# Design review: a nanobody against an ANTAR domain-containing protein

An aspartate projects from a helix of the target, an ANTAR domain-containing protein from Actinomycetes, placing a negative charge among small nonpolar side chains and several histidines. This review follows a ranked series of mutants of a nanobody directed at that site. All structures and effects described here come from a structure prediction model, and real binding may differ.

Target sequence: MSSARITALEAEVAGLRKALASRTVIGQATGLIAARKPCTPQQAFQLLVHISQHHNIKLHVAADRLVAAFVHSHLGRPVNPADQVLWDHVNATTANESGDSDDGLAEEVSSTSP

Starting nanobody: EVQLVESGGGVVQPGGSLRLSCAASGFTFSISGMYWYRQAAGIERELIARISPEGDTVYVDSVKGRFTISRDNSENTMYLQMNSLRAEDTGLYYCAALVIPPRTGLSLLYWGQGTLVTVSS

In silico complex, binder last:
Amino acid sequence: MSSARITALEAEVAGLRKALASRTVIGQATGLIAARKPCTPQQAFQLLVHISQHHNIKLHVAADRLVAAFVHSHLGRPVNPADQVLWDHVNATTANESGDSDDGLAEEVSSTSP
Amino acid sequence: EVQLVESGGGVVQPGGSLRLSCAASGFTFSISGMYWYRQAAGIERELIARISPEGDTVYVDSVKGRFTISRDNSENTMYLQMNSLRAEDTGLYYCAALVIPPRTGLSLLYWGQGTLVTVSS
């Protein structure tokens, strides 16, 4: 096997390992969001995508920072303040509660006039 | 319309103090997370302090013990007390708010225009 072929295979393996790590951390973040919010894992994933887009960061980076902040908080360790902003955003975003464009399941509550 | 207006920046000698204010309008201040960011020349804007609606505070290490973030929900105003100022604290200071719309669950981060702090001997 030529040296050039070995180098090519090593680069391919490195690329596949990076892709797997990215998918793993995205799944971890999705699960944490779904555990905290009354939503499906698919809805939690869409919230993660929204956070990534709003903050202009790659999806796996947003996921990694959310997981890191969760782990530090869970273990009583200091949380990176910038990562706390991402969790603030997750916590402030409610499930899709509909008005007229009602794709959600929540009912709009009227005032107590009766 | 969301508005965030910073004030209180200026020129100060090393070791001096400044108090920044951020006057907020156009959203429900009492339920919004509030933040101070700073941007030094050649550096991306960085978070320096965070205060939750409940008053829980978080600081980056470079300002801990010197800066104090606070809020007054009755005045819709956030503050940053900056003590023991250093040359590296020079920069443009931005107020930011995580605004929750009244009828949707989607929160957005809004920014003020910034107030300049210059620390020079």
């Amino acid at each position: 096997m030529s040296s050039a072929r070995i180098t090519a295979l090593e680069a391919e393996v490195a690329g596949l390992r990076k892709a797997l790590a990215s998918r793993t951390v995205i799944g971890q973040a999705t699960g944490l969001i779904a555990a905290r919010k009354p939503c499906t894992p698919q809805q939690a994933f869409q919230l993660l995508v929204h956070i990534s887009q709003h903050h202009n960061i790659k999806l796996h980076v947003a996921a990694d920072r959310l997981v890191a902040a969760f782990v530090h908080s869970h273990l009583g360790r200091p949380v990176n303040p910038a990562d706390q902003v991402l969790w603030d955003h997750v916590n402030a975003t409610t499930a899709n509660e509909s008005g007229d464009s009602d794709d959600g399941l929540a009912e709009e509550v009227s005032s107590t006039s009766p | 319309e969301v508005q965030l207006v910073e004030s209180g920046g200026g020129v100060v000698q090393p070791g001096g103090s400044l108090r920044l204010s951020c006057a907020a309008s156009g959203f429900t201040f009492s339920i919004s997370g509030m933040y101070w960011y700073r941007q030094a020349a050649g550096i991306e804007r960085e978070l320096i302090a965070r205060i939750s609606p409940e008053g829980d505070t978080v600081y980056v290490d470079s300002v801990k013990g010197r800066f104090t973030i606070s809020r007054d929900n009755s005045e819709n105003t956030m503050y940053l007390q900056m003590n023991s100022l250093r040359a590296e604290d020079t920069g443009l200071y931005y107020c930011a708010a995580l605004v929750i719309p009244p009828r949707t669950g989607l929160s957005l981060l809004y920014w003020g225009q910034g107030t300049l702090v210059t620390v020079s001997s």

Residues are numbered sequentially along each chain, not by an antibody scheme. At the start, that aspartate, target D88, accepts a hydrogen bond from binder Y35 in CDR1 and forms a salt bridge with binder R50 in CDR2. Binder L47, V58 and V60 gather around target P81, while CDR3 reaches target H89, A92 and T94, as well as H50 and H54 on another helix. Each mutant is made from and compared with the baseline, the best design so far.

## CDR3 and the CDR1 tyrosine

The verdict on L106→A with S107→Q is greatly reduced predicted binding. In the baseline, binder L106 rests against target H50, and binder S107 hydrogen bonds to target H89 and the backbone of A92. The mutant cannot be placed reliably on the target. Alanine offers less packing surface, and glutamine may be too long for the serine's niche, but the two CDR3 changes cannot be judged separately.

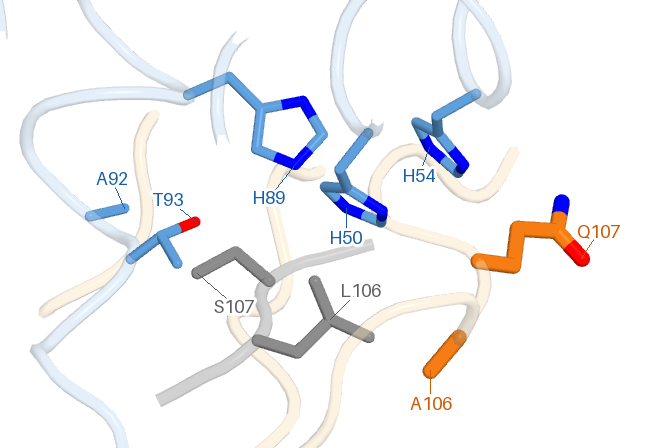
L106→A and S107→Q are laid onto the baseline pose near target H50, H89 and A92, with old side chains gray, new ones orange and target residues blue. These views use one predicted model apiece and draw its polar contacts as dashes; only those that persist from model to model count as bonds in the text.

Relative to the baseline, Y35→F with I100→V is predicted to make the nanobody a far poorer binder. Phenylalanine lacks the hydroxyl that binder Y35 offers target D88, and valine shortens the CDR3 side chain that covers target A92. No dependable pose emerges, and either change could be responsible.

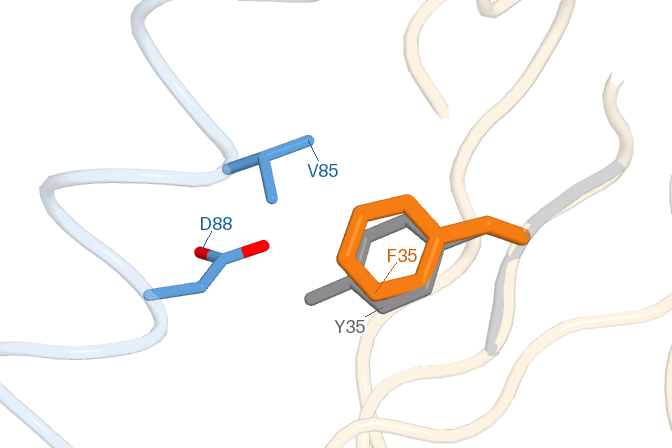
Y35→F is laid onto the baseline pose beside target V85 and D88.

Here is the call for L108→H: predicted binding is up. This CDR3 position lies against target H54 before and after the change, and an imidazole ring may suit a neighboring histidine better than an aliphatic branch does. The loop also adjusts: binder T104 meets target N96, and binder S107 trades its hydrogen bond to the A92 backbone for one to target H89. H108 enters the baseline.

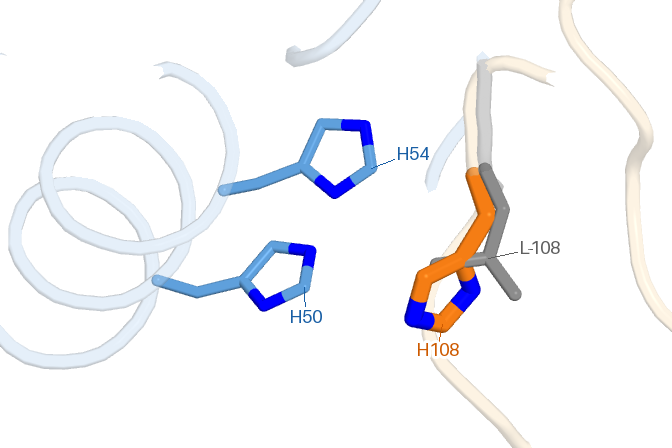
L108→H is shown with target H50 and H54.

For the mutant combining Y35→V and T104→P, predicted affinity falls sharply. Binder Y35 packs against target V85 and D88 and hydrogen bonds to the latter, while binder T104 in CDR3 touches target N96 and E97. Valine gives up both ring and hydroxyl, and proline restricts the loop backbone. Either could explain why the mutant has no reliable pose.

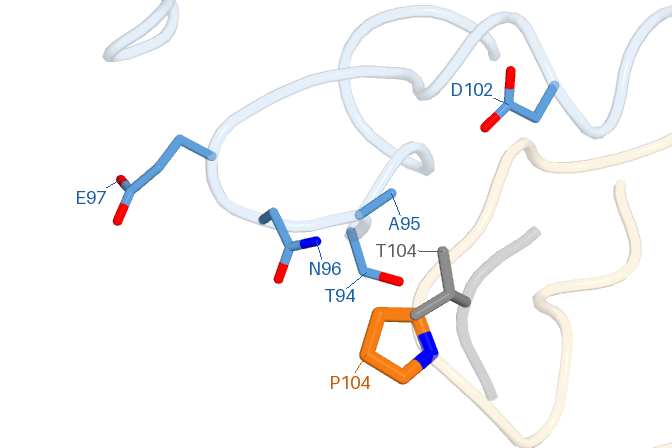
T104→P is shown near target T94, N96 and E97.

For the L98→P and I100→R mutant, the computed strength of binding shrinks drastically. Binder L98, early in CDR3, spans target D88, H89 and A92, with binder I100 also on A92. The model cannot settle on a placement for the mutant. Proline may distort the base of the loop, and arginine brings charge to a nonpolar contact, but this pair does not separate their effects.

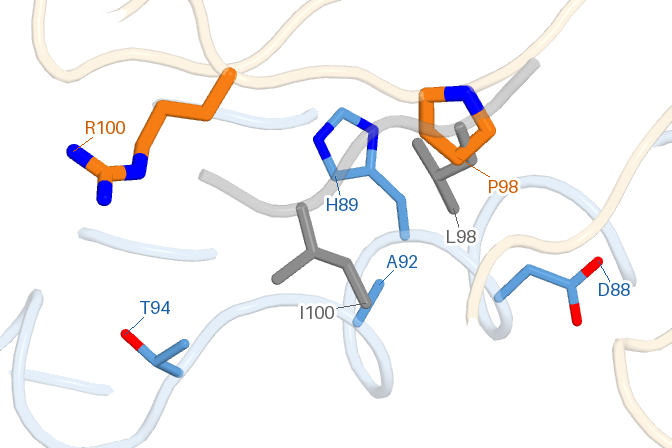
L98→P and I100→R are laid onto the baseline pose by target D88, H89 and A92.

The verdict on Y35→F alone is greatly reduced predicted binding. The ring that meets target V85 is still available, yet the complex is no longer modelled with confidence. Only the hydroxyl is missing, which strongly suggests that its hydrogen bond to target D88 anchors the binder. A carboxylate shielded from water generally needs such a donor.

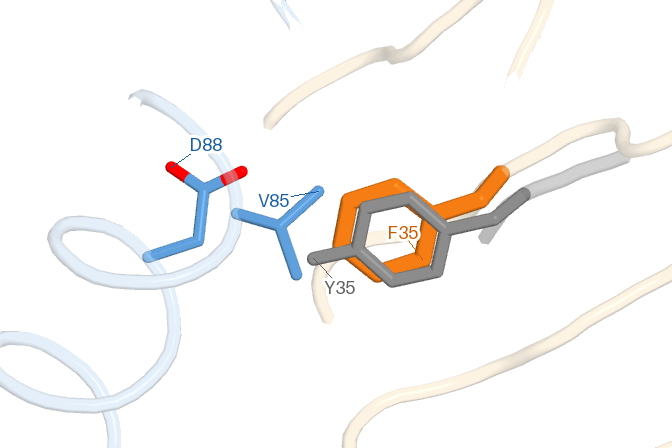
Y35→F is shown with target V85 and D88.

## Contacts along the aspartate's helix

Relative to the baseline, S107→H with L109→H gives a much poorer binder in the prediction. Binder S107 hydrogen bonds through its backbone to target H50 and H89, and through its side chain to H89 and T93. Binder L109 holds target H54 by packing and a backbone hydrogen bond. The mutant lacks a trustworthy pose, perhaps because the added rings crowd a region already rich in histidines.

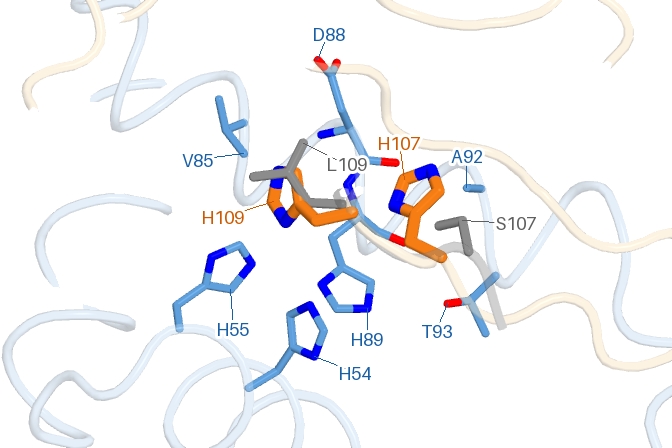
S107→H and L109→H are shown among target H54, H55, H89 and T93.

Here is the call for R50→A with G105→A: expected binding is far down. The first change removes the side chain that pairs with target D88 and leans on Q84. The second adds a methyl group where CDR3 only grazes target T93 and T94. With no reliable pose, lost charge pairing and reduced loop freedom are both plausible causes.

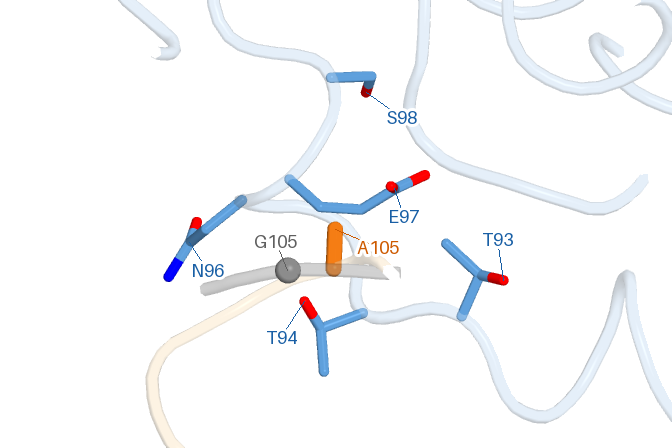
G105→A is laid onto the baseline pose near target T93, T94 and N96.

For the single S107→H mutant, predicted affinity falls steeply. This change suffices to leave the pose uncertain, even with binder L109 intact. Serine sits close against target A92 while its hydroxyl reaches H89 and T93. Histidine can also form hydrogen bonds, but is probably too bulky to make them in this space.

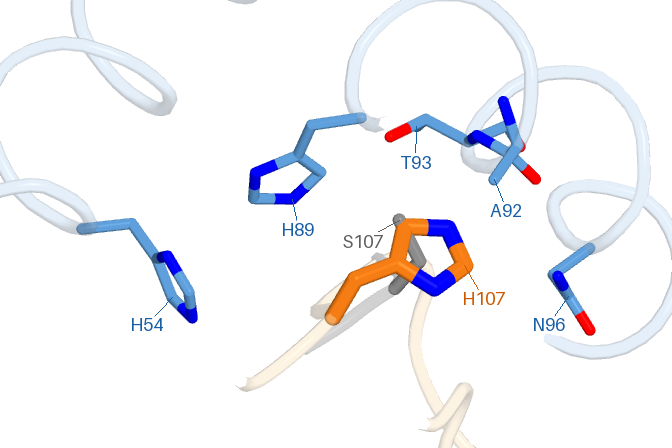
S107→H is shown with target H89, A92 and T93.

For the I100→F mutant, the modelled strength of binding shrinks. Phenylalanine keeps the isoleucine's contact with target A92 and extends to T94, but binder S107 loses its hydrogen bond to target T93. The rigid ring may nudge the rest of the loop, at a cost that the extra contact does not repay.

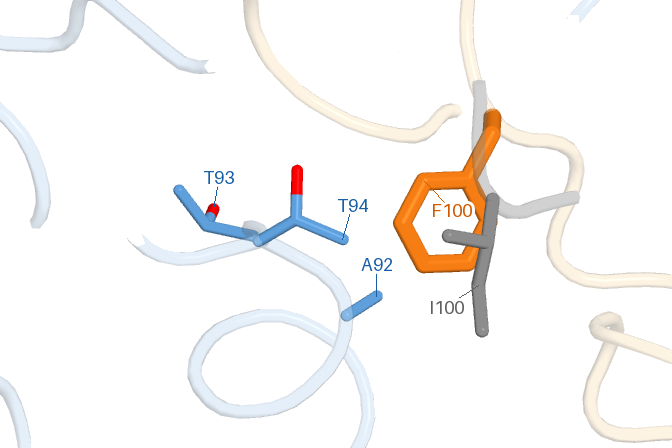
I100→F is shown with target A92, T93 and T94.

The verdict on R50→L is severely reduced predicted binding. Leucine cannot reproduce the arginine's salt bridge to target D88, and the mutant finds no convincing placement. A purely nonpolar group is probably a poor neighbor for that carboxylate and the amide of target Q84.

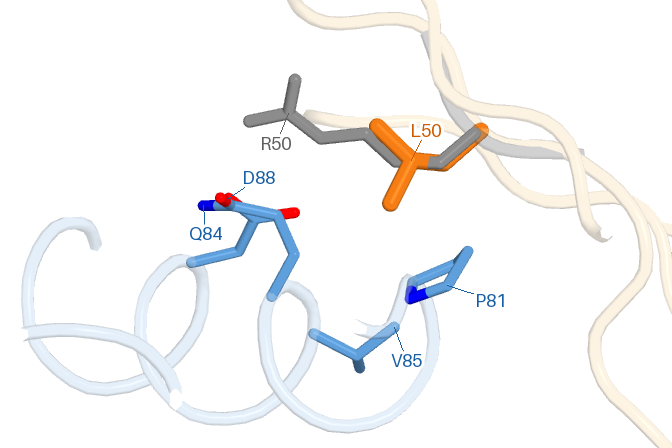
R50→L is laid onto the baseline pose near target P81, Q84, V85 and D88.

Relative to the baseline, R103→E with L109→Y is expected to make a far poorer binder. In CDR3, binder R103 only brushes target T94, whereas L109 engages target H54 directly. That makes the bulky tyrosine the likelier cause, although the mutant has no dependable pose and the charge reversal could also contribute.

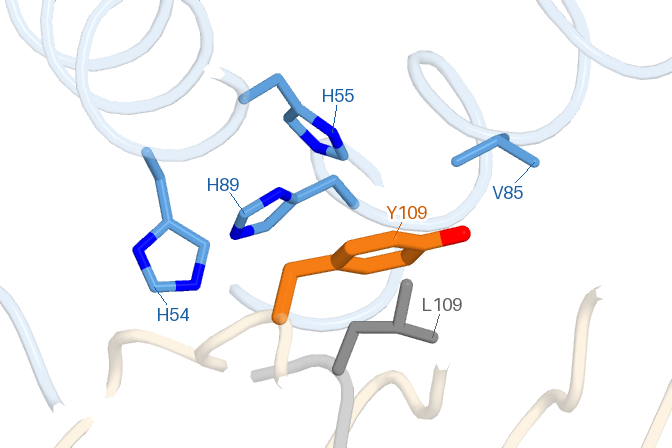
L109→Y is shown with target H54, H55, V85 and H89.

Here is the call for R50→N: predicted binding is down. Asparagine makes no lasting contact, giving up the arginine's hold on target Q84 and D88. Binder Y35 also stops packing against D88, and binder S107 loses its side-chain hydrogen bonds to target H89 and T93, though binder H108 picks up target H50. The penalty is milder than with leucine, suggesting that a polar residue is easier to accommodate here but does not replace the arginine's reach and charge.

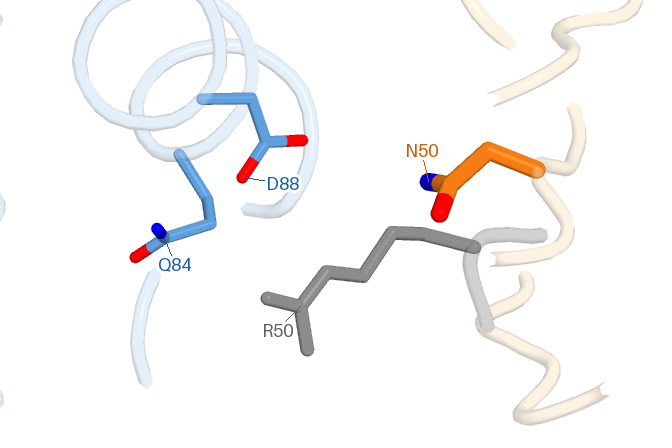
R50→N is shown with target Q84 and D88.

## The rim of the interface

For the R103→Q mutant, predicted affinity stays about level. The arginine's faint contact with target T94 disappears, binder T104 comes off target N96, and binder H108 gains target H50. The positive charge at this position appears to contribute little. The baseline keeps R103.

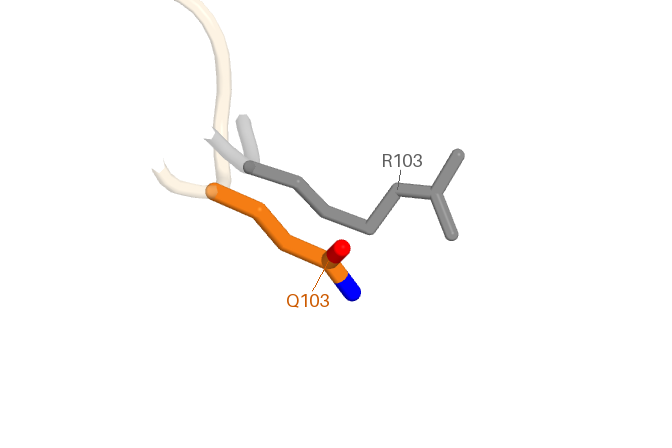
R103→Q is shown with no target residue close enough to draw.

For the V58→L and T104→S mutant, the predicted strength of binding grows. In CDR2, leucine retains the valine's contact with target P81 and also reaches Q84, while binder framework residue L47 adds target A82. In CDR3, serine only skims target T94, A95 and N96, where threonine packs against N96 and E97. Fuller packing around P81 is a reasonable explanation, but neither change is tested alone. Both are carried forward.

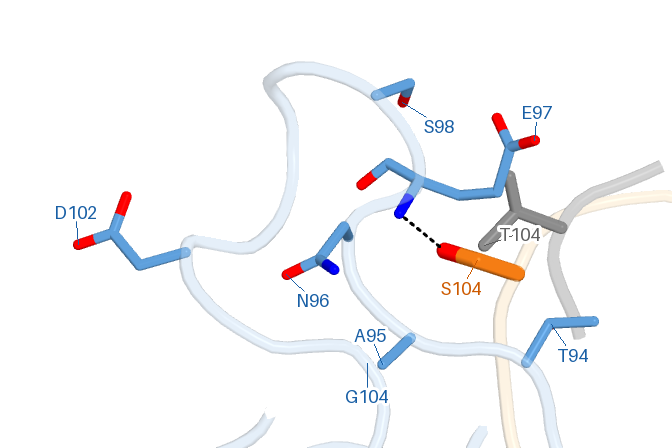
T104→S is shown near target T94, A95, N96 and E97.

## The path of CDR3

The verdict on I100→R alone is essentially unchanged predicted binding. The isoleucine's packing on target A92 gives way to light contact with A92 and T94. The pose shifts, and binder S107 exchanges a hydrogen bond to target H89 for one to the A92 backbone. A flexible side chain may adapt where phenylalanine cannot. The result also points to L98→P as the main liability in the earlier pair, although the baseline now differs. I100 stays.

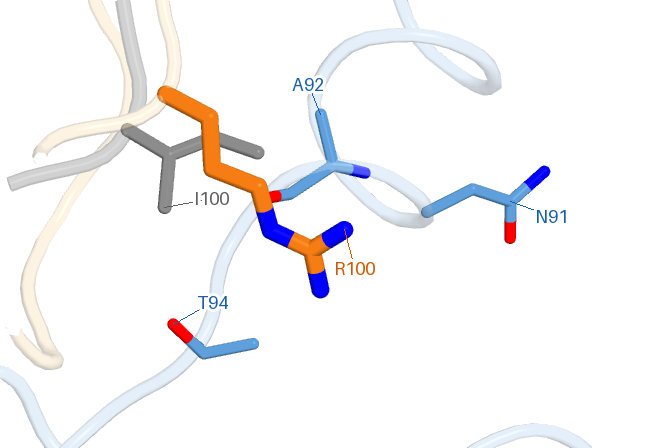
I100→R is shown with target N91, A92 and T94.

Relative to the baseline, P101→S is predicted to make the nanobody a better binder. Neither residue has a stable contact with the target. The pose shifts, binder G105 loses its backbone hydrogen bond to target T94, and binder S107 and L109 stop packing against target A92 and H54, respectively. These contacts do not explain the gain, though removing proline may let the loop relax. S101 joins the baseline.

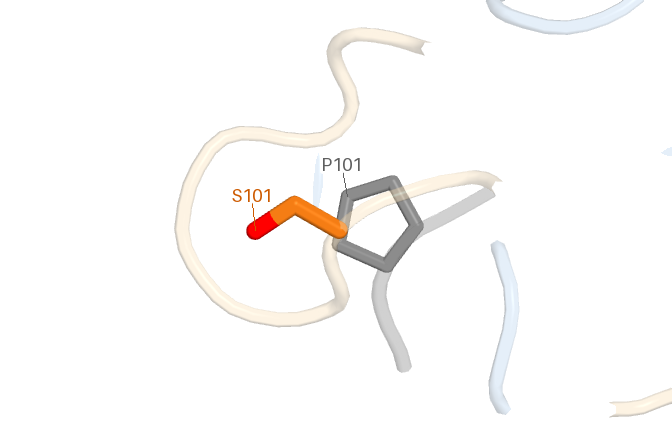
P101→S is shown with the old binder laid onto the new pose and no target residue close enough to draw.

Here is the call for L109→N: computed binding is sharply down. The backbone hydrogen bond to target H54 is lost, and the binder takes a different pose in which the asparagine just grazes target S110, S111 and T112. Since asparagine has the same backbone groups, the leucine side chain may serve to position this end of CDR3.

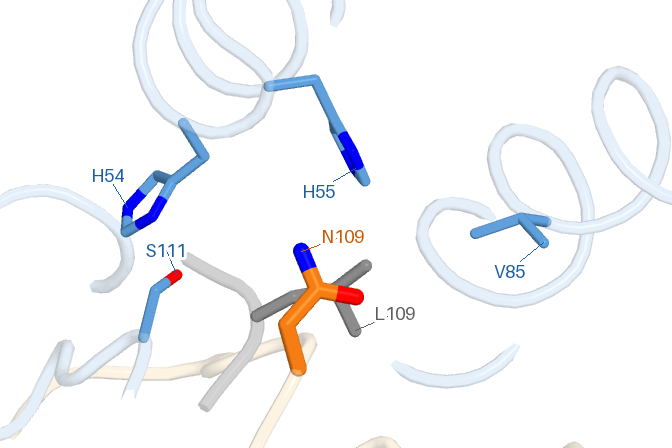
L109→N is shown with target H54, H55, V85 and S111.

For the G105→A mutant, predicted affinity falls. Glycine lies lightly against target T93, while alanine brushes T93 and N96 in a shifted pose. With so little direct contact, the cost may come from the backbone, where glycine permits angles that alanine disfavors. G105 stays.

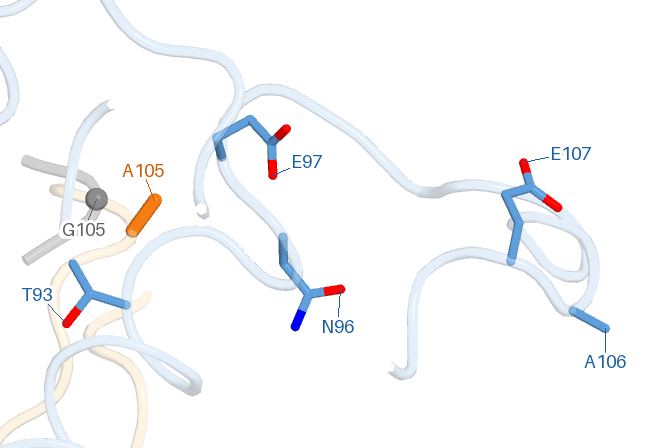
G105→A is shown near target T93, N96 and E97.

## The whole interface

The best design overall carries V58→L, P101→S, T104→S and L108→H. It is predicted to bind far better than the starting nanobody, and its interface is modelled with moderate confidence.

Final sequence: EVQLVESGGGVVQPGGSLRLSCAASGFTFSISGMYWYRQAAGIERELIARISPEGDTLYVDSVKGRFTISRDNSENTMYLQMNSLRAEDTGLYYCAALVISPRSGLSHLYWGQGTLVTVSS

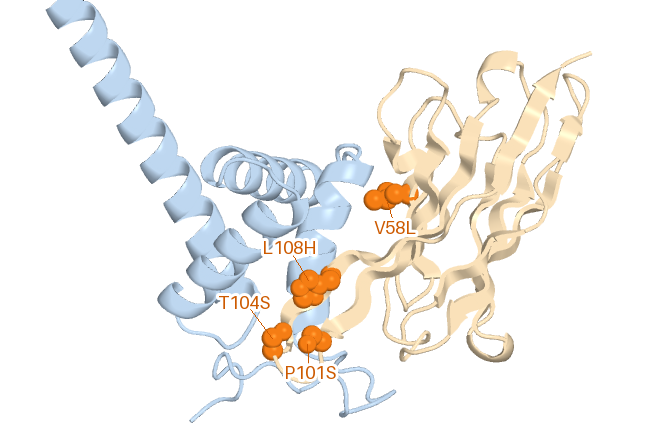
The final complex is shown with the target pale blue, the binder pale orange and the side chains that differ from the start as orange spheres.

The predictions favor a binder that gives target D88 both a hydroxyl, from Y35, and a long, positively charged partner, R50. Beside that polar center, the preferred design covers target P81, A82, Q84 and V85 with binder L47 and L58, and lays L98 across target D88 and H89, though none of these leucines is tested in isolation. Toward target H50, H54 and H89, the predictions favor a small hydrogen-bonding serine at binder position 107, histidine at 108 and leucine at 109, with L106 resting on target H50. Within CDR3, they prefer serine to proline at 101 and glycine to alanine at 105, and they tolerate arginine at 100 and glutamine at 103.

The binder changes to avoid, on the same computed evidence, are removing the hydroxyl at 35, replacing the arginine at 50 with a neutral and especially a nonpolar residue, adding bulk at 107, putting asparagine at 109 and placing an aromatic ring at 100.